Biochemist: The target is a zinc finger/helix-turn-helix protein from Selenomonadaceae, and the binder is a 70-residue miniprotein.
Target sequence: MWMIYRQQAGKKDMSRCAAEFISASLNSKKGWIMKRREVEEVVISCETGEKLRRDIKPMTLTYHGESITFDMPGWYSVDGKTGEHSREDMKCSDRALHILKARVEGLPLPTEIRSIRKKFQLTQEQAGTILGGGARAFQKYESGEVLPSRTMANLLLLLQEYPQGLEILRARRKELEKIG
Starting binder sequence: MPELTPDELPDDLGNRILTVEPDPDDPRYALASMLVRHRDTGRFVQRRVQVDANDPDIPDRAFREANADQ

The two are predicted to dock like this:
């Protein structure tokens, strides 16, 4: 099941994370730029004293012998071999790591989770309430902020194979609301 | 509904292993390049730590040791 979705989703998503952030900033050329996305062009490394310039470079993460390469924003040395990253920059690496872990652990990717939710015509809030994890869980799964548990992944897989199971869960939730 | 388990993705101190290469000086070990938060600036910097070449789960211990050395 995941192979079909991964063939379409996995080809597009993580190598572009950093480019999306930087592209939005560059596209503001004709006027005022949103100041919250402004970053310094140059910083001095506290480790080396080197001058580092704002750029985007490929970075590779490793997990259990597997790897993923993605575009990582940061301040980089002239030769590109050293770099430093803000906490905001690290969000790109977080998403890359989550995708890599999902591949290794056999968990659904953020885009696969979104597709399943939309197929069942659930909002993110409804999915978290009916399927579990809480009202914000699917927002976090689909952004790559949080990996789903094995239990949630198995539930999603079962629902793909047995869609009528969703109606059981809807009925149970509706009954709990009457009691509560 | 199940609790979050220990295998949920951790905070910003998670497994940020960039590369793992054989240690050229000692084949029992590998050199892992990792990102570590710098205490003074709050920026993430690359550090290299020596890890057991045969232990696939050592990254968590290596990260803890690298952070403790600051």
């Amino acid at each position: 099941m995941w192979m079909i979705y991964r063939q379409q989703a996995g080809k597009k998503d993580m190598s572009r994370c950093a480019a999306e952030f930087i592209s939005a900033s560059l596209n503001s050329k004709k006027g005022w730029i949103m100041k919250r996305r402004e970053v310094e062009e140059v910083v001095i490394s506290c480790e080396t004293g080197e001058k580092l310039r704002r750029d985007i470079k490929p970075m590779t993460l490793t997990y259990h012998g597997e790897s993923i390469t993605f575009d990582m924003p940061g301040w980089y040395s002239v030769d590109g071999k050293t770099g430093e990253h803000s906490r905001e920059d690290m969000k790109c690496s977080d998403r890359a790591l989550h995708i890599l872990k999902a591949r290794v652990e056999g968990l659904p990717l953020p885009t696969e989770i979104r597709s399943i939710r939309k197929k069942f015509q659930l909002t993110q809030e409804q999915a978290g309430t009916i399927l579990g994890g809480g009202a914000r869980a699917f927002q976090k799964y689909e952004s790559g902020e949080v990996l789903p548990s094995r239990t949630m992944a198995n539930l999603l897989l079962l629902l793909q194979e047995y869609p009528q199971g969703l109606e059981i869960l809807r009925a149970r939730r509706k009954e709990l609301e009457k009691i509560g | 509904m199940p609790e979050l388990t220990p295998d949920e993705l951790p905070d910003d101190l998670g497994n940020r292993i960039l590369t793992v290469e054989p240690d050229p000086d000692d084949p029992r070990y590998a050199l892992a390049s990792m990102l570590v938060r710098h205490r003074d600036t709050g920026r993430f910097v690359q550090r290299r730590v020596q890890v057991d070449a045969n232990d696939p789960d050592i990254p968590d211990r290596a990260f803890r040791e690298a952070n403790a050395d600051q």
Structures and binding outcomes alike are predictions from modeled complexes of the two proteins; none of this has been measured. For the first round, what happens to binding if we go with Arg43Ala + Gln46Met?

Structural biologist: Nothing much; predicted binding is roughly unchanged, so the starting design stays the running best. Both positions are in the binder's third strand. Arg43 makes a salt bridge with target Glu84, hydrogen-bonds to the backbone of target Ile44 and packs against target Val43 and Trp75. Ala43 only grazes target Glu84 and His85. Met46 keeps Gln46's light contact with target Lys81 and Gly83 and adds a touch of Met59. The contacts don't explain why losing so much at position 43 costs so little here.

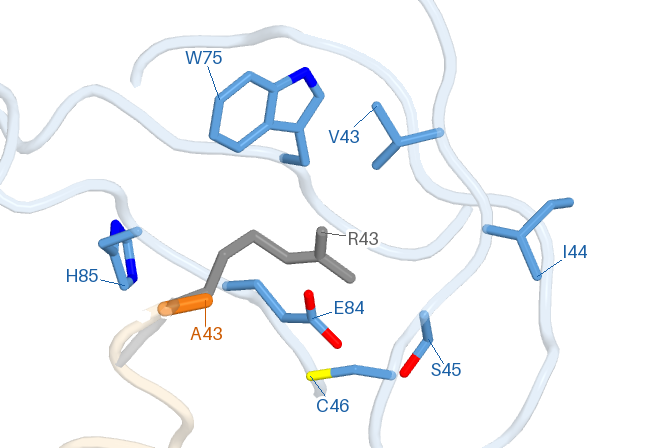
Arg43Ala, with the old side chain gray, the new one orange, and target residues including Ile44, Trp75 and Glu84 in blue. These views use one predicted model apiece and draw its polar contacts as dashes; a bond that most other predictions lack is treated as absent in the text.

Biochemist: From that same starting design, what's the effect of Arg16Lys + Leu18Phe + Leu35Met on binding to the target?

Structural biologist: Neutral, by prediction, and the running best stands. Arg16, in the first strand, pairs with target Asp94 and hydrogen-bonds to target Ser93. Lys16 keeps the salt bridge, though not the hydrogen bond. Phe18 still covers target Met59 and reaches Leu61 and Ser93, but the backbone hydrogen bond from position 18 to target Thr62 goes. In the second strand, Met35 touches the same target residues as Leu35: Met59, His85 and Met90. The likely reason for the flat result is that charge and greasiness are each replaced in kind.

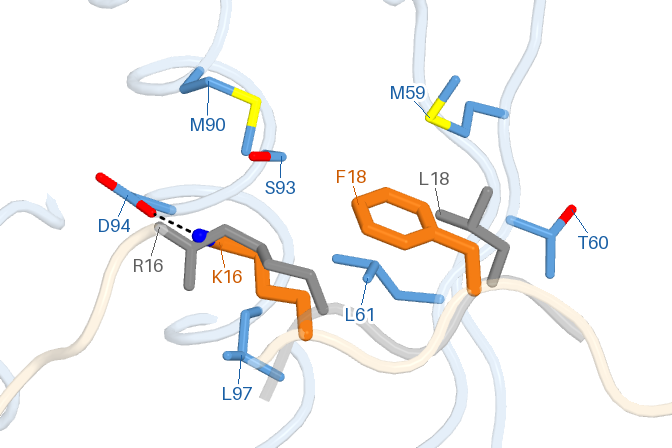
Arg16Lys and Leu18Phe beside target residues including Met59, Leu61, Ser93 and Asp94.

Biochemist: I wonder if you could help me understand the effect of Leu9Ile + Leu18Pro + Arg43Ala on how well the binder recognizes the target.

Structural biologist: Predicted recognition suffers, so the starting design is kept. Position 9 is in a loop and has no steady contact before or after. Leu18 gives up its packing on target Met59 and its backbone hydrogen bond to Thr62; Pro18 just brushes Thr62. Arg43 again loses its salt bridge with target Glu84. Since Arg43Ala also appeared in a round that came out flat, Leu18Pro is a plausible culprit: proline has no backbone NH to offer a strand. The three mutations are not separated, though.

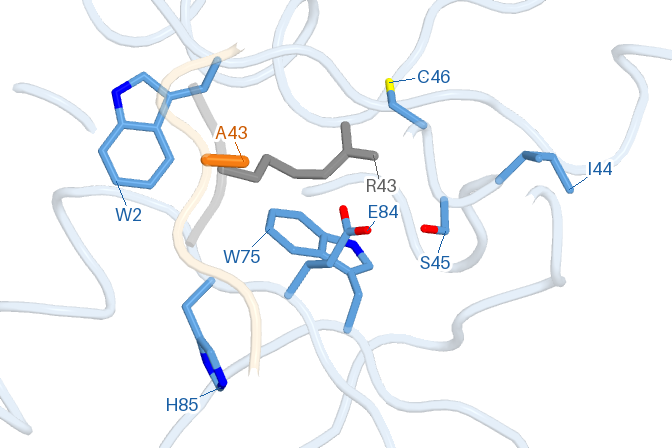
Arg43Ala beside target residues including Ile44, Trp75, Glu84 and His85.

Biochemist: I only have budget for variants that improve binding. Does Arg16Phe + Thr19His + Arg48Val, on the starting design, qualify?

Structural biologist: It qualifies; predicted binding goes up, and this becomes the running best. Arg16 gives up its salt bridge with target Asp94, while Phe16 packs on target Leu61, Met90, Ser93 and Leu97. His19, also in the first strand, makes the same light contact with target Thr60 and Thr62 as Thr19 did. Position 48, in the third strand, has no steady contact either way. The new greasy contact at position 16 may help, but the gain belongs to the set.

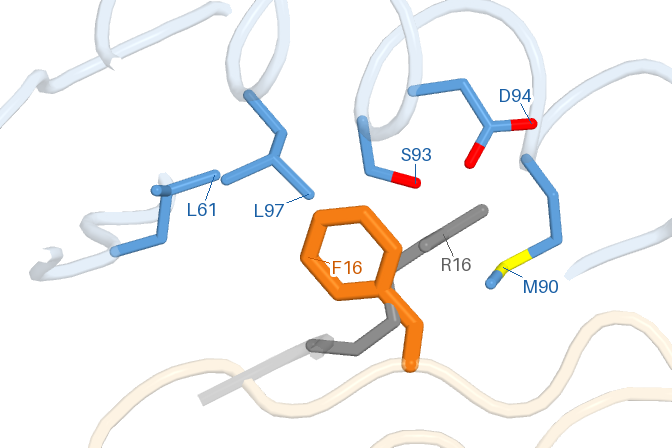
Arg16Phe beside target residues Leu61, Met90, Ser93, Asp94 and Leu97.

Biochemist: Building on that new design, what happens to binding if we go with Phe16Met + Leu18Asn + Gln46Tyr + Arg47Thr?

Structural biologist: It gets much weaker, according to the model, and the running best is unchanged. No reliable docked arrangement emerges, so there are no new contacts to read. What was at stake is clear: Phe16's packing, Leu18's grip on target Met59, and a salt bridge between Arg47, in the third strand, and target Glu47. Asn18 is polar where the target surface is greasy, and Thr47 has no charge to offer Glu47. Either could contribute, as could the other two mutations.

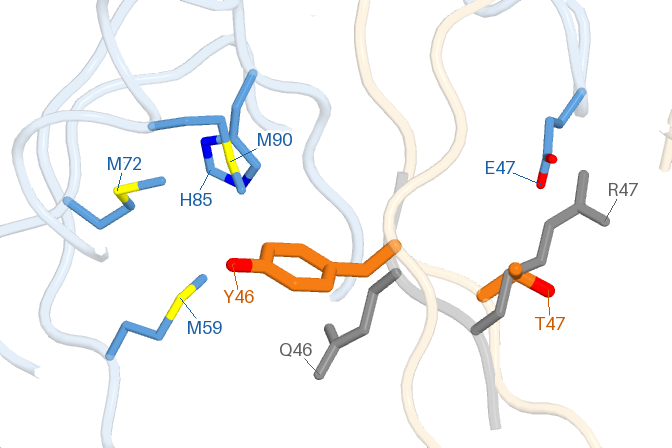
Gln46Tyr and Arg47Thr, laid onto the earlier design's pose, beside target residues including Glu47, Met59 and His85.

Biochemist: What's the effect of Leu18Tyr + Leu35Asn + His38Lys + Arg43Leu on binding to the target?

Structural biologist: Negative, and strongly so in the predictions; the running best holds. Tyr18 packs on target Leu61 but loses Met59 and the backbone pairing with Thr62. Asn35 keeps target Met90 and loses Met59. Lys38, in the second strand, trades His38's packing on target Cys46 for a salt bridge with Glu47. Leu43 has only light contacts where Arg43 paired with target Glu84. One new salt bridge probably can't repay losses at three other positions, though their shares are unknown.

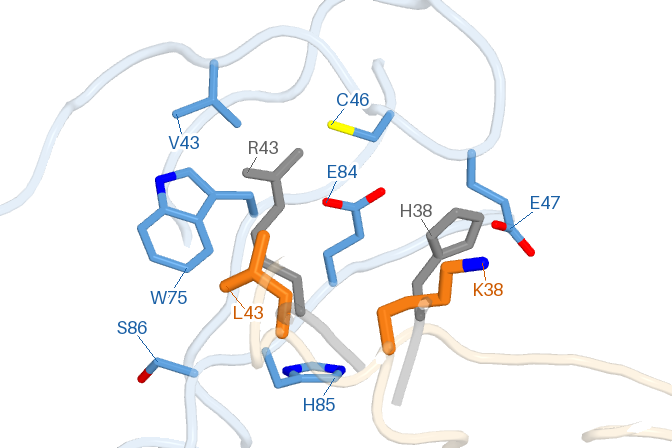
Arg43Leu and His38Lys beside target residues including Cys46, Glu47, Trp75 and Glu84.

Biochemist: I wonder if you could help me understand the effect of Ile17Val + Leu35Ile + His38Asn + Phe44Ile on how well the binder recognizes the target.

Structural biologist: Recognition is predicted to suffer badly, and the running best carries on. The model can't place this variant with confidence. Ile17 has no steady contact to lose, and His38 packs only on target Cys46. Phe44, in the third strand, does more: it lies against target His85, Ser86, Arg87 and Met90, and its backbone pairs with that of His85. Ile44 is greasy but not aromatic, and smaller, so poorer cover there is a reasonable suspicion, not an isolated cause.

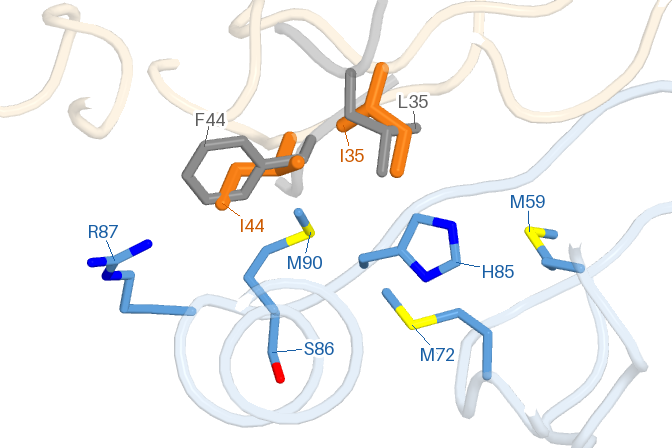
Phe44Ile and Leu35Ile beside target residues including Met59, His85, Arg87 and Met90.

Biochemist: Still only paying for improvements: does Arg37Phe + Arg43Tyr + Phe44Leu qualify?

Structural biologist: It doesn't; predicted binding drops sharply, and the running best survives. Once more there is no dependable pose. Arg37, in the second strand, sits near target Arg87, so removing its positive charge relieves a like-charge clash on paper. Whatever that is worth, it doesn't rescue the set. Tyr43 can't form Arg43's salt bridge with target Glu84, and Leu44 gives up the aromatic ring over target His85 and Met90. Which of these matters most can't be told.

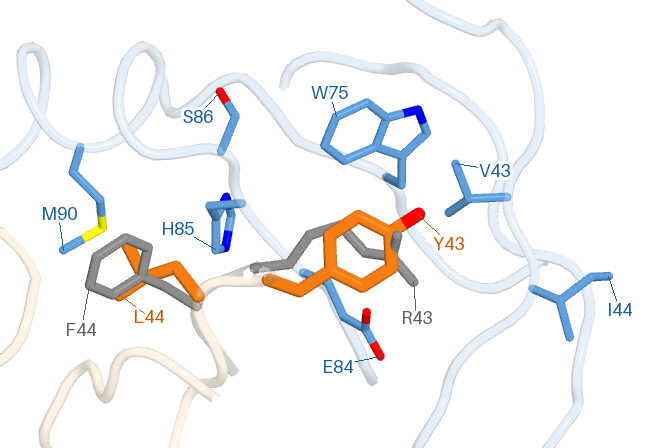
Phe44Leu and Arg43Tyr, laid onto the earlier design's pose, beside target residues including Trp75, Glu84, His85 and Met90.

Biochemist: What happens to binding if we go with Leu18Val + Val45Ala + Arg47Lys?

Structural biologist: Binding gets weaker in the predictions, so the running best remains. The direct contacts look nearly intact: Val18 packs on target Met59 and Leu61 and keeps the backbone pairing with Thr62, while Ala45, in the third strand, still rests on target Glu47 and Glu84. Lys47 packs on target Glu47 without the salt bridge Arg47 had. The binder also shifts, and Phe16 and Phe44 lose some of their packing. Smaller side chains at 18 and 45 may fill the interface less well, but that is only an inference.

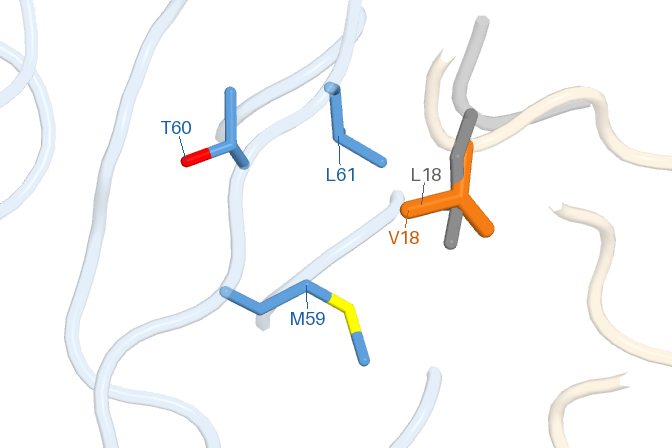
Leu18Val beside target residues Met59, Thr60 and Leu61.

Biochemist: And Asp12Glu + Phe16Asn + Phe44Leu + Arg47Lys: the effect on binding?

Structural biologist: Negative, by a wide predicted margin; the running best is kept. The model finds no convincing pose. Asp12 is in a loop without steady contact in the running best, so it has little to lose. Phe16 and Phe44 both cover target Met90, and this variant replaces one with a polar residue and the other with a smaller, non-aromatic one. Weaker greasy cover there is a fair guess at the trouble, with the mutations unseparated.

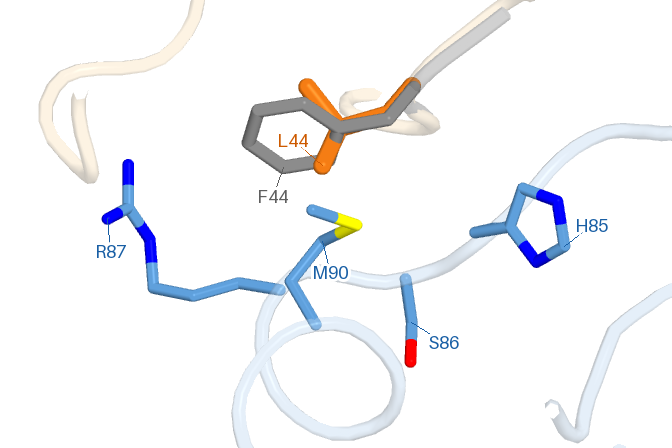
Phe44Leu beside target residues His85, Ser86, Arg87 and Met90.

Biochemist: Could you help me understand how Leu18Ser + Val45Asn affects the binder's recognition of the target?

Structural biologist: Recognition suffers heavily, as predicted, and the running best doesn't change. Ser18 makes only slight contact with target Thr62, losing both Met59 and the backbone pairing. Asn45 still packs on target Glu84 but no longer on Glu47. Phe16, though unmutated, loses target Leu61 and Ser93 as the pose moves. The simplest reading is that small, polar serine can't replace leucine against greasy Met59, with Val45Asn possibly adding to the damage.

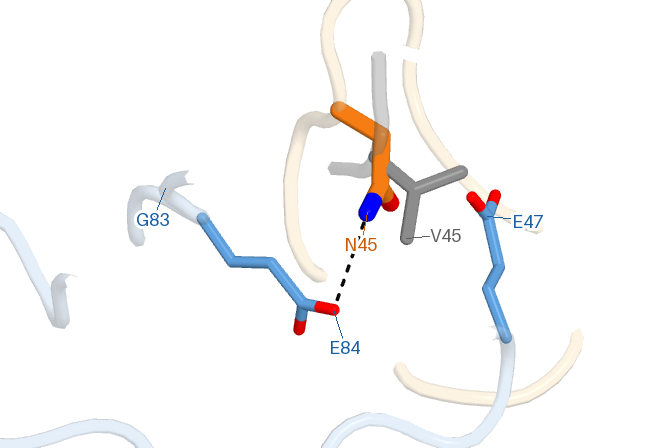
Val45Asn beside target residues Glu47, Gly83 and Glu84.

Biochemist: Does Phe16Ala + Arg43Glu earn a place in an improvements-only budget?

Structural biologist: It doesn't; binding is predicted to go down steeply, leaving the running best as it was. No trustworthy docking comes out. Ala16 is too small to cover what Phe16 does, and Glu43 puts a negative charge where Arg43 had been pairing with target Glu84. Repulsion there is the likeliest single problem, but the pair was tested together.

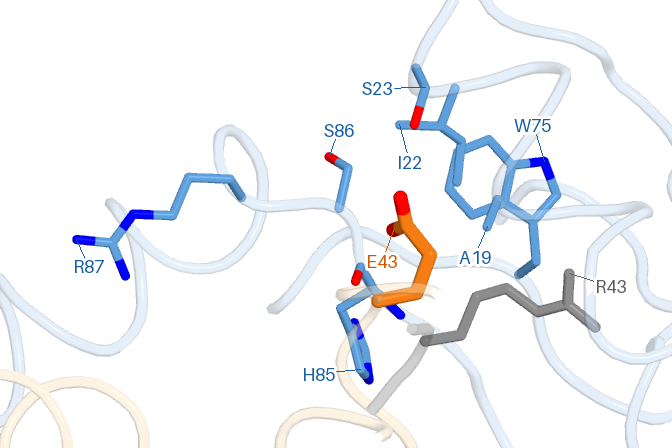
Arg43Glu beside target residues including Trp75, His85, Ser86 and Arg87.

Biochemist: What happens to binding if we go with Phe16Glu + Glu65Arg?

Structural biologist: It improves, on prediction, and this pair joins the running best. Glu16 loses Phe16's packing on target Leu61 and Leu97, keeps Met90 and Ser93, and gains a hydrogen bond to Ser93. It also sits close to target Asp94, a like charge that should be unfavorable. Arg65, in the binder's helix, has no steady contact, nor did Glu65. The contacts don't really explain the gain, and neither mutation can claim it alone.

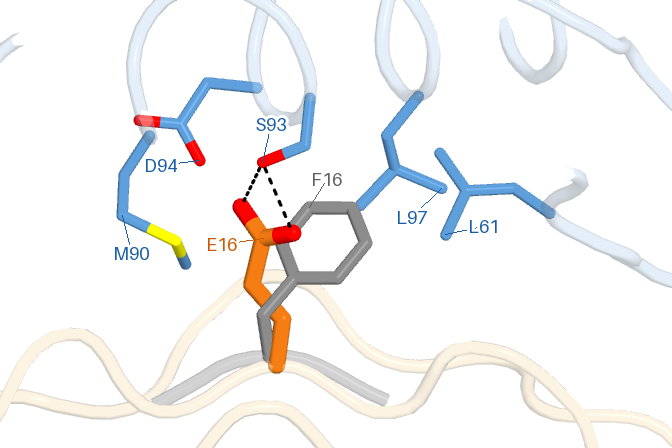
Phe16Glu beside target residues Leu61, Met90, Ser93, Asp94 and Leu97.

Biochemist: On that updated design, what's the effect of Glu8Lys + Ser33Tyr?

Structural biologist: Neutral, as far as the model can tell, so the running best is not replaced. Glu8, in a loop, lightly touches target Lys101; Lys8 has no steady contact, as like charges would suggest. Tyr33, in the second strand, packs on target Trp2, where Ser33 touched nothing. His19 also picks up packing and a hydrogen bond with target Thr62. Those gains look attractive, yet the predicted binding doesn't move, and the contacts don't say why.

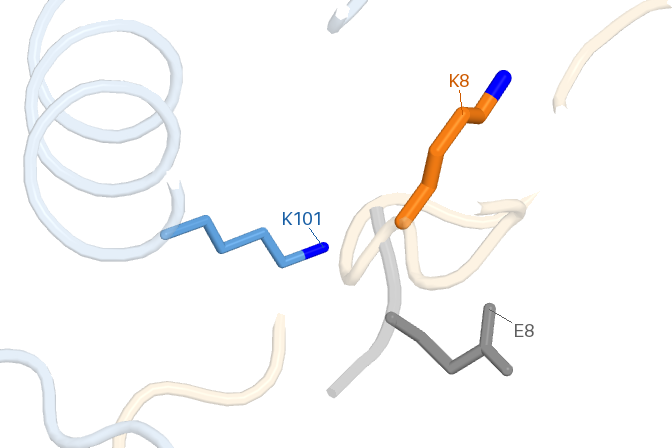
Glu8Lys, with the old binder laid onto the new pose, beside target residue Lys101.

Biochemist: I'd like to understand what Asp7Leu + Leu35Met + Arg43Gln does to recognition of the target.

Structural biologist: Recognition is predicted to suffer severely, and the running best stays put. The pose can't be trusted. Asp7 made only light contact with target Lys101. Leu35Met came out flat in an earlier set, so it is not an obvious suspect. Gln43 is polar but uncharged, so it can't keep Arg43's salt bridge with target Glu84. That is a plausible weakness, not a proven one.

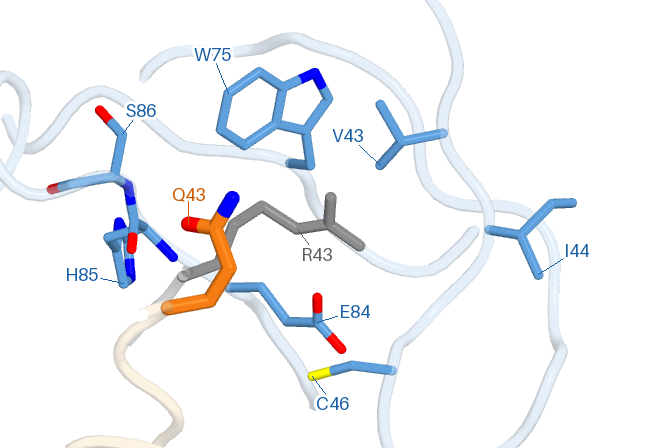
Arg43Gln beside target residues including Ile44, Trp75, Glu84 and His85.

Biochemist: Does Ile17Gln + Leu18Arg qualify as an improvement?

Structural biologist: It doesn't; predicted binding goes down, and the running best is retained. Arg18 keeps the backbone pairing with target Thr62 but loses Leu18's packing on Met59 and Leu61. Position 17 makes only light contact either way. As the pose shifts, His19 and Leu35 gain packing, but Glu16 loses target Met90 and its hydrogen bond to Ser93. A charged side chain is probably a poor match for the greasy patch under position 18.

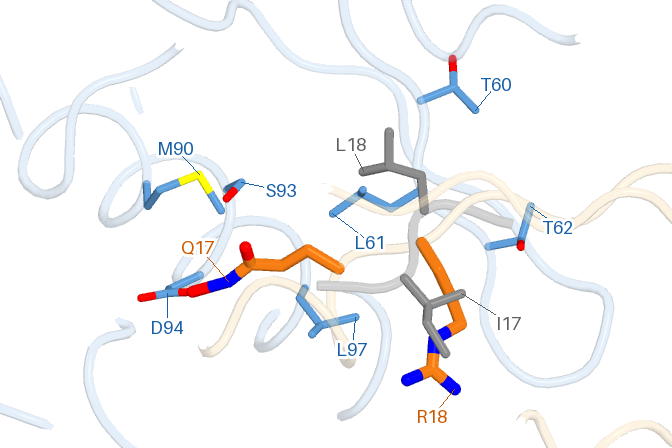
Leu18Arg and Ile17Gln beside target residues including Leu61, Thr62, Ser93 and Asp94.

Biochemist: What happens to binding if we go with Glu8Lys + Pro10Ser + Ser33Tyr + His38Asn?

Structural biologist: It improves, in the model's estimate, and all four mutations are carried forward. Tyr33 packs on target Trp2 again, and Asn38 keeps His38's contact with target Cys46. Ser10, in a loop, loses a light touch on target Asp94. Nearby, Leu9 now packs on target Tyr63 and Leu97, and Leu18 adds Trp2. Glu8Lys + Ser33Tyr alone came out flat, so the gain depends on adding Pro10Ser, His38Asn or both. More greasy contact may be part of it.

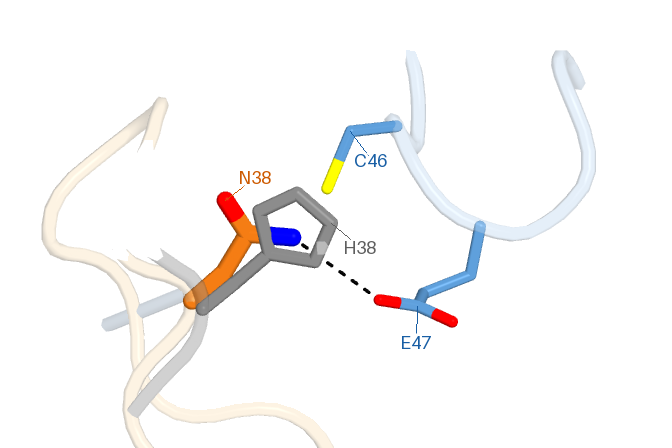
His38Asn beside target residues Cys46 and Glu47.

Biochemist: So which design ends up best overall?

Structural biologist: That last one. Relative to the start it carries Glu8Lys, Pro10Ser, Arg16Glu, Thr19His, Ser33Tyr, His38Asn, Arg48Val and Glu65Arg, and it is predicted to bind far better.
Final binder sequence: MPELTPDKLSDDLGNEILHVEPDPDDPRYALAYMLVRNRDTGRFVQRVVQVDANDPDIPDRAFRRANADQ

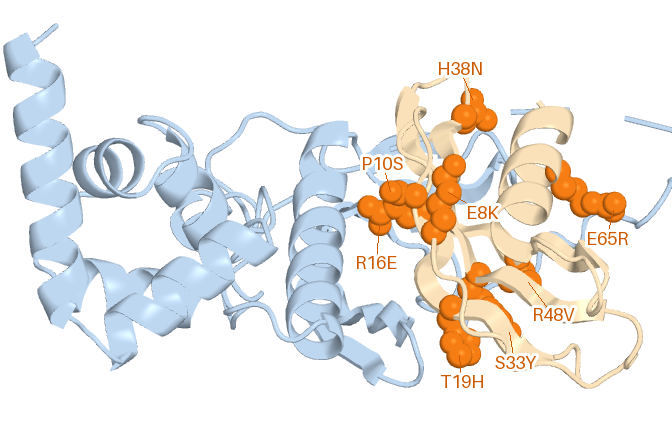
The whole final complex, target pale blue and binder pale orange, with the side chains that differ from the start as orange spheres.

Biochemist: What does this target want from a binder?

Structural biologist: The predictions favor a greasy core with charged partners around it. At position 18, keep leucine against target Met59 and Leu61. Phenylalanine was tolerated in one set, but every set with proline, asparagine, tyrosine, valine, serine or arginine there lost. At 35, leucine is the safe choice; methionine gave mixed results, and the sets with asparagine or isoleucine fell. At 44, keep phenylalanine against target Arg87 and Met90, since each set with leucine or isoleucine did far worse.

Around that core, arginine at 43 suits target Glu84, and arginine at 47 suits target Glu47. Alanine at 43 was flat once, so that arginine may not be indispensable, but avoid a negative charge there. At 45, valine is preferable to alanine or asparagine on present evidence. All these losses came in combinations, so the blame remains shared.

Position 16 resists a simple rule: phenylalanine and then glutamate arrived in improving sets, lysine in a flat one, and methionine, asparagine and alanine in losing ones. Asparagine at 38 and tyrosine at 33 belong to the best design, but neither has been shown to help by itself. The predictions favor leaving 18, 35, 43, 44 and 47 alone, and exploring the edges one mutation at a time.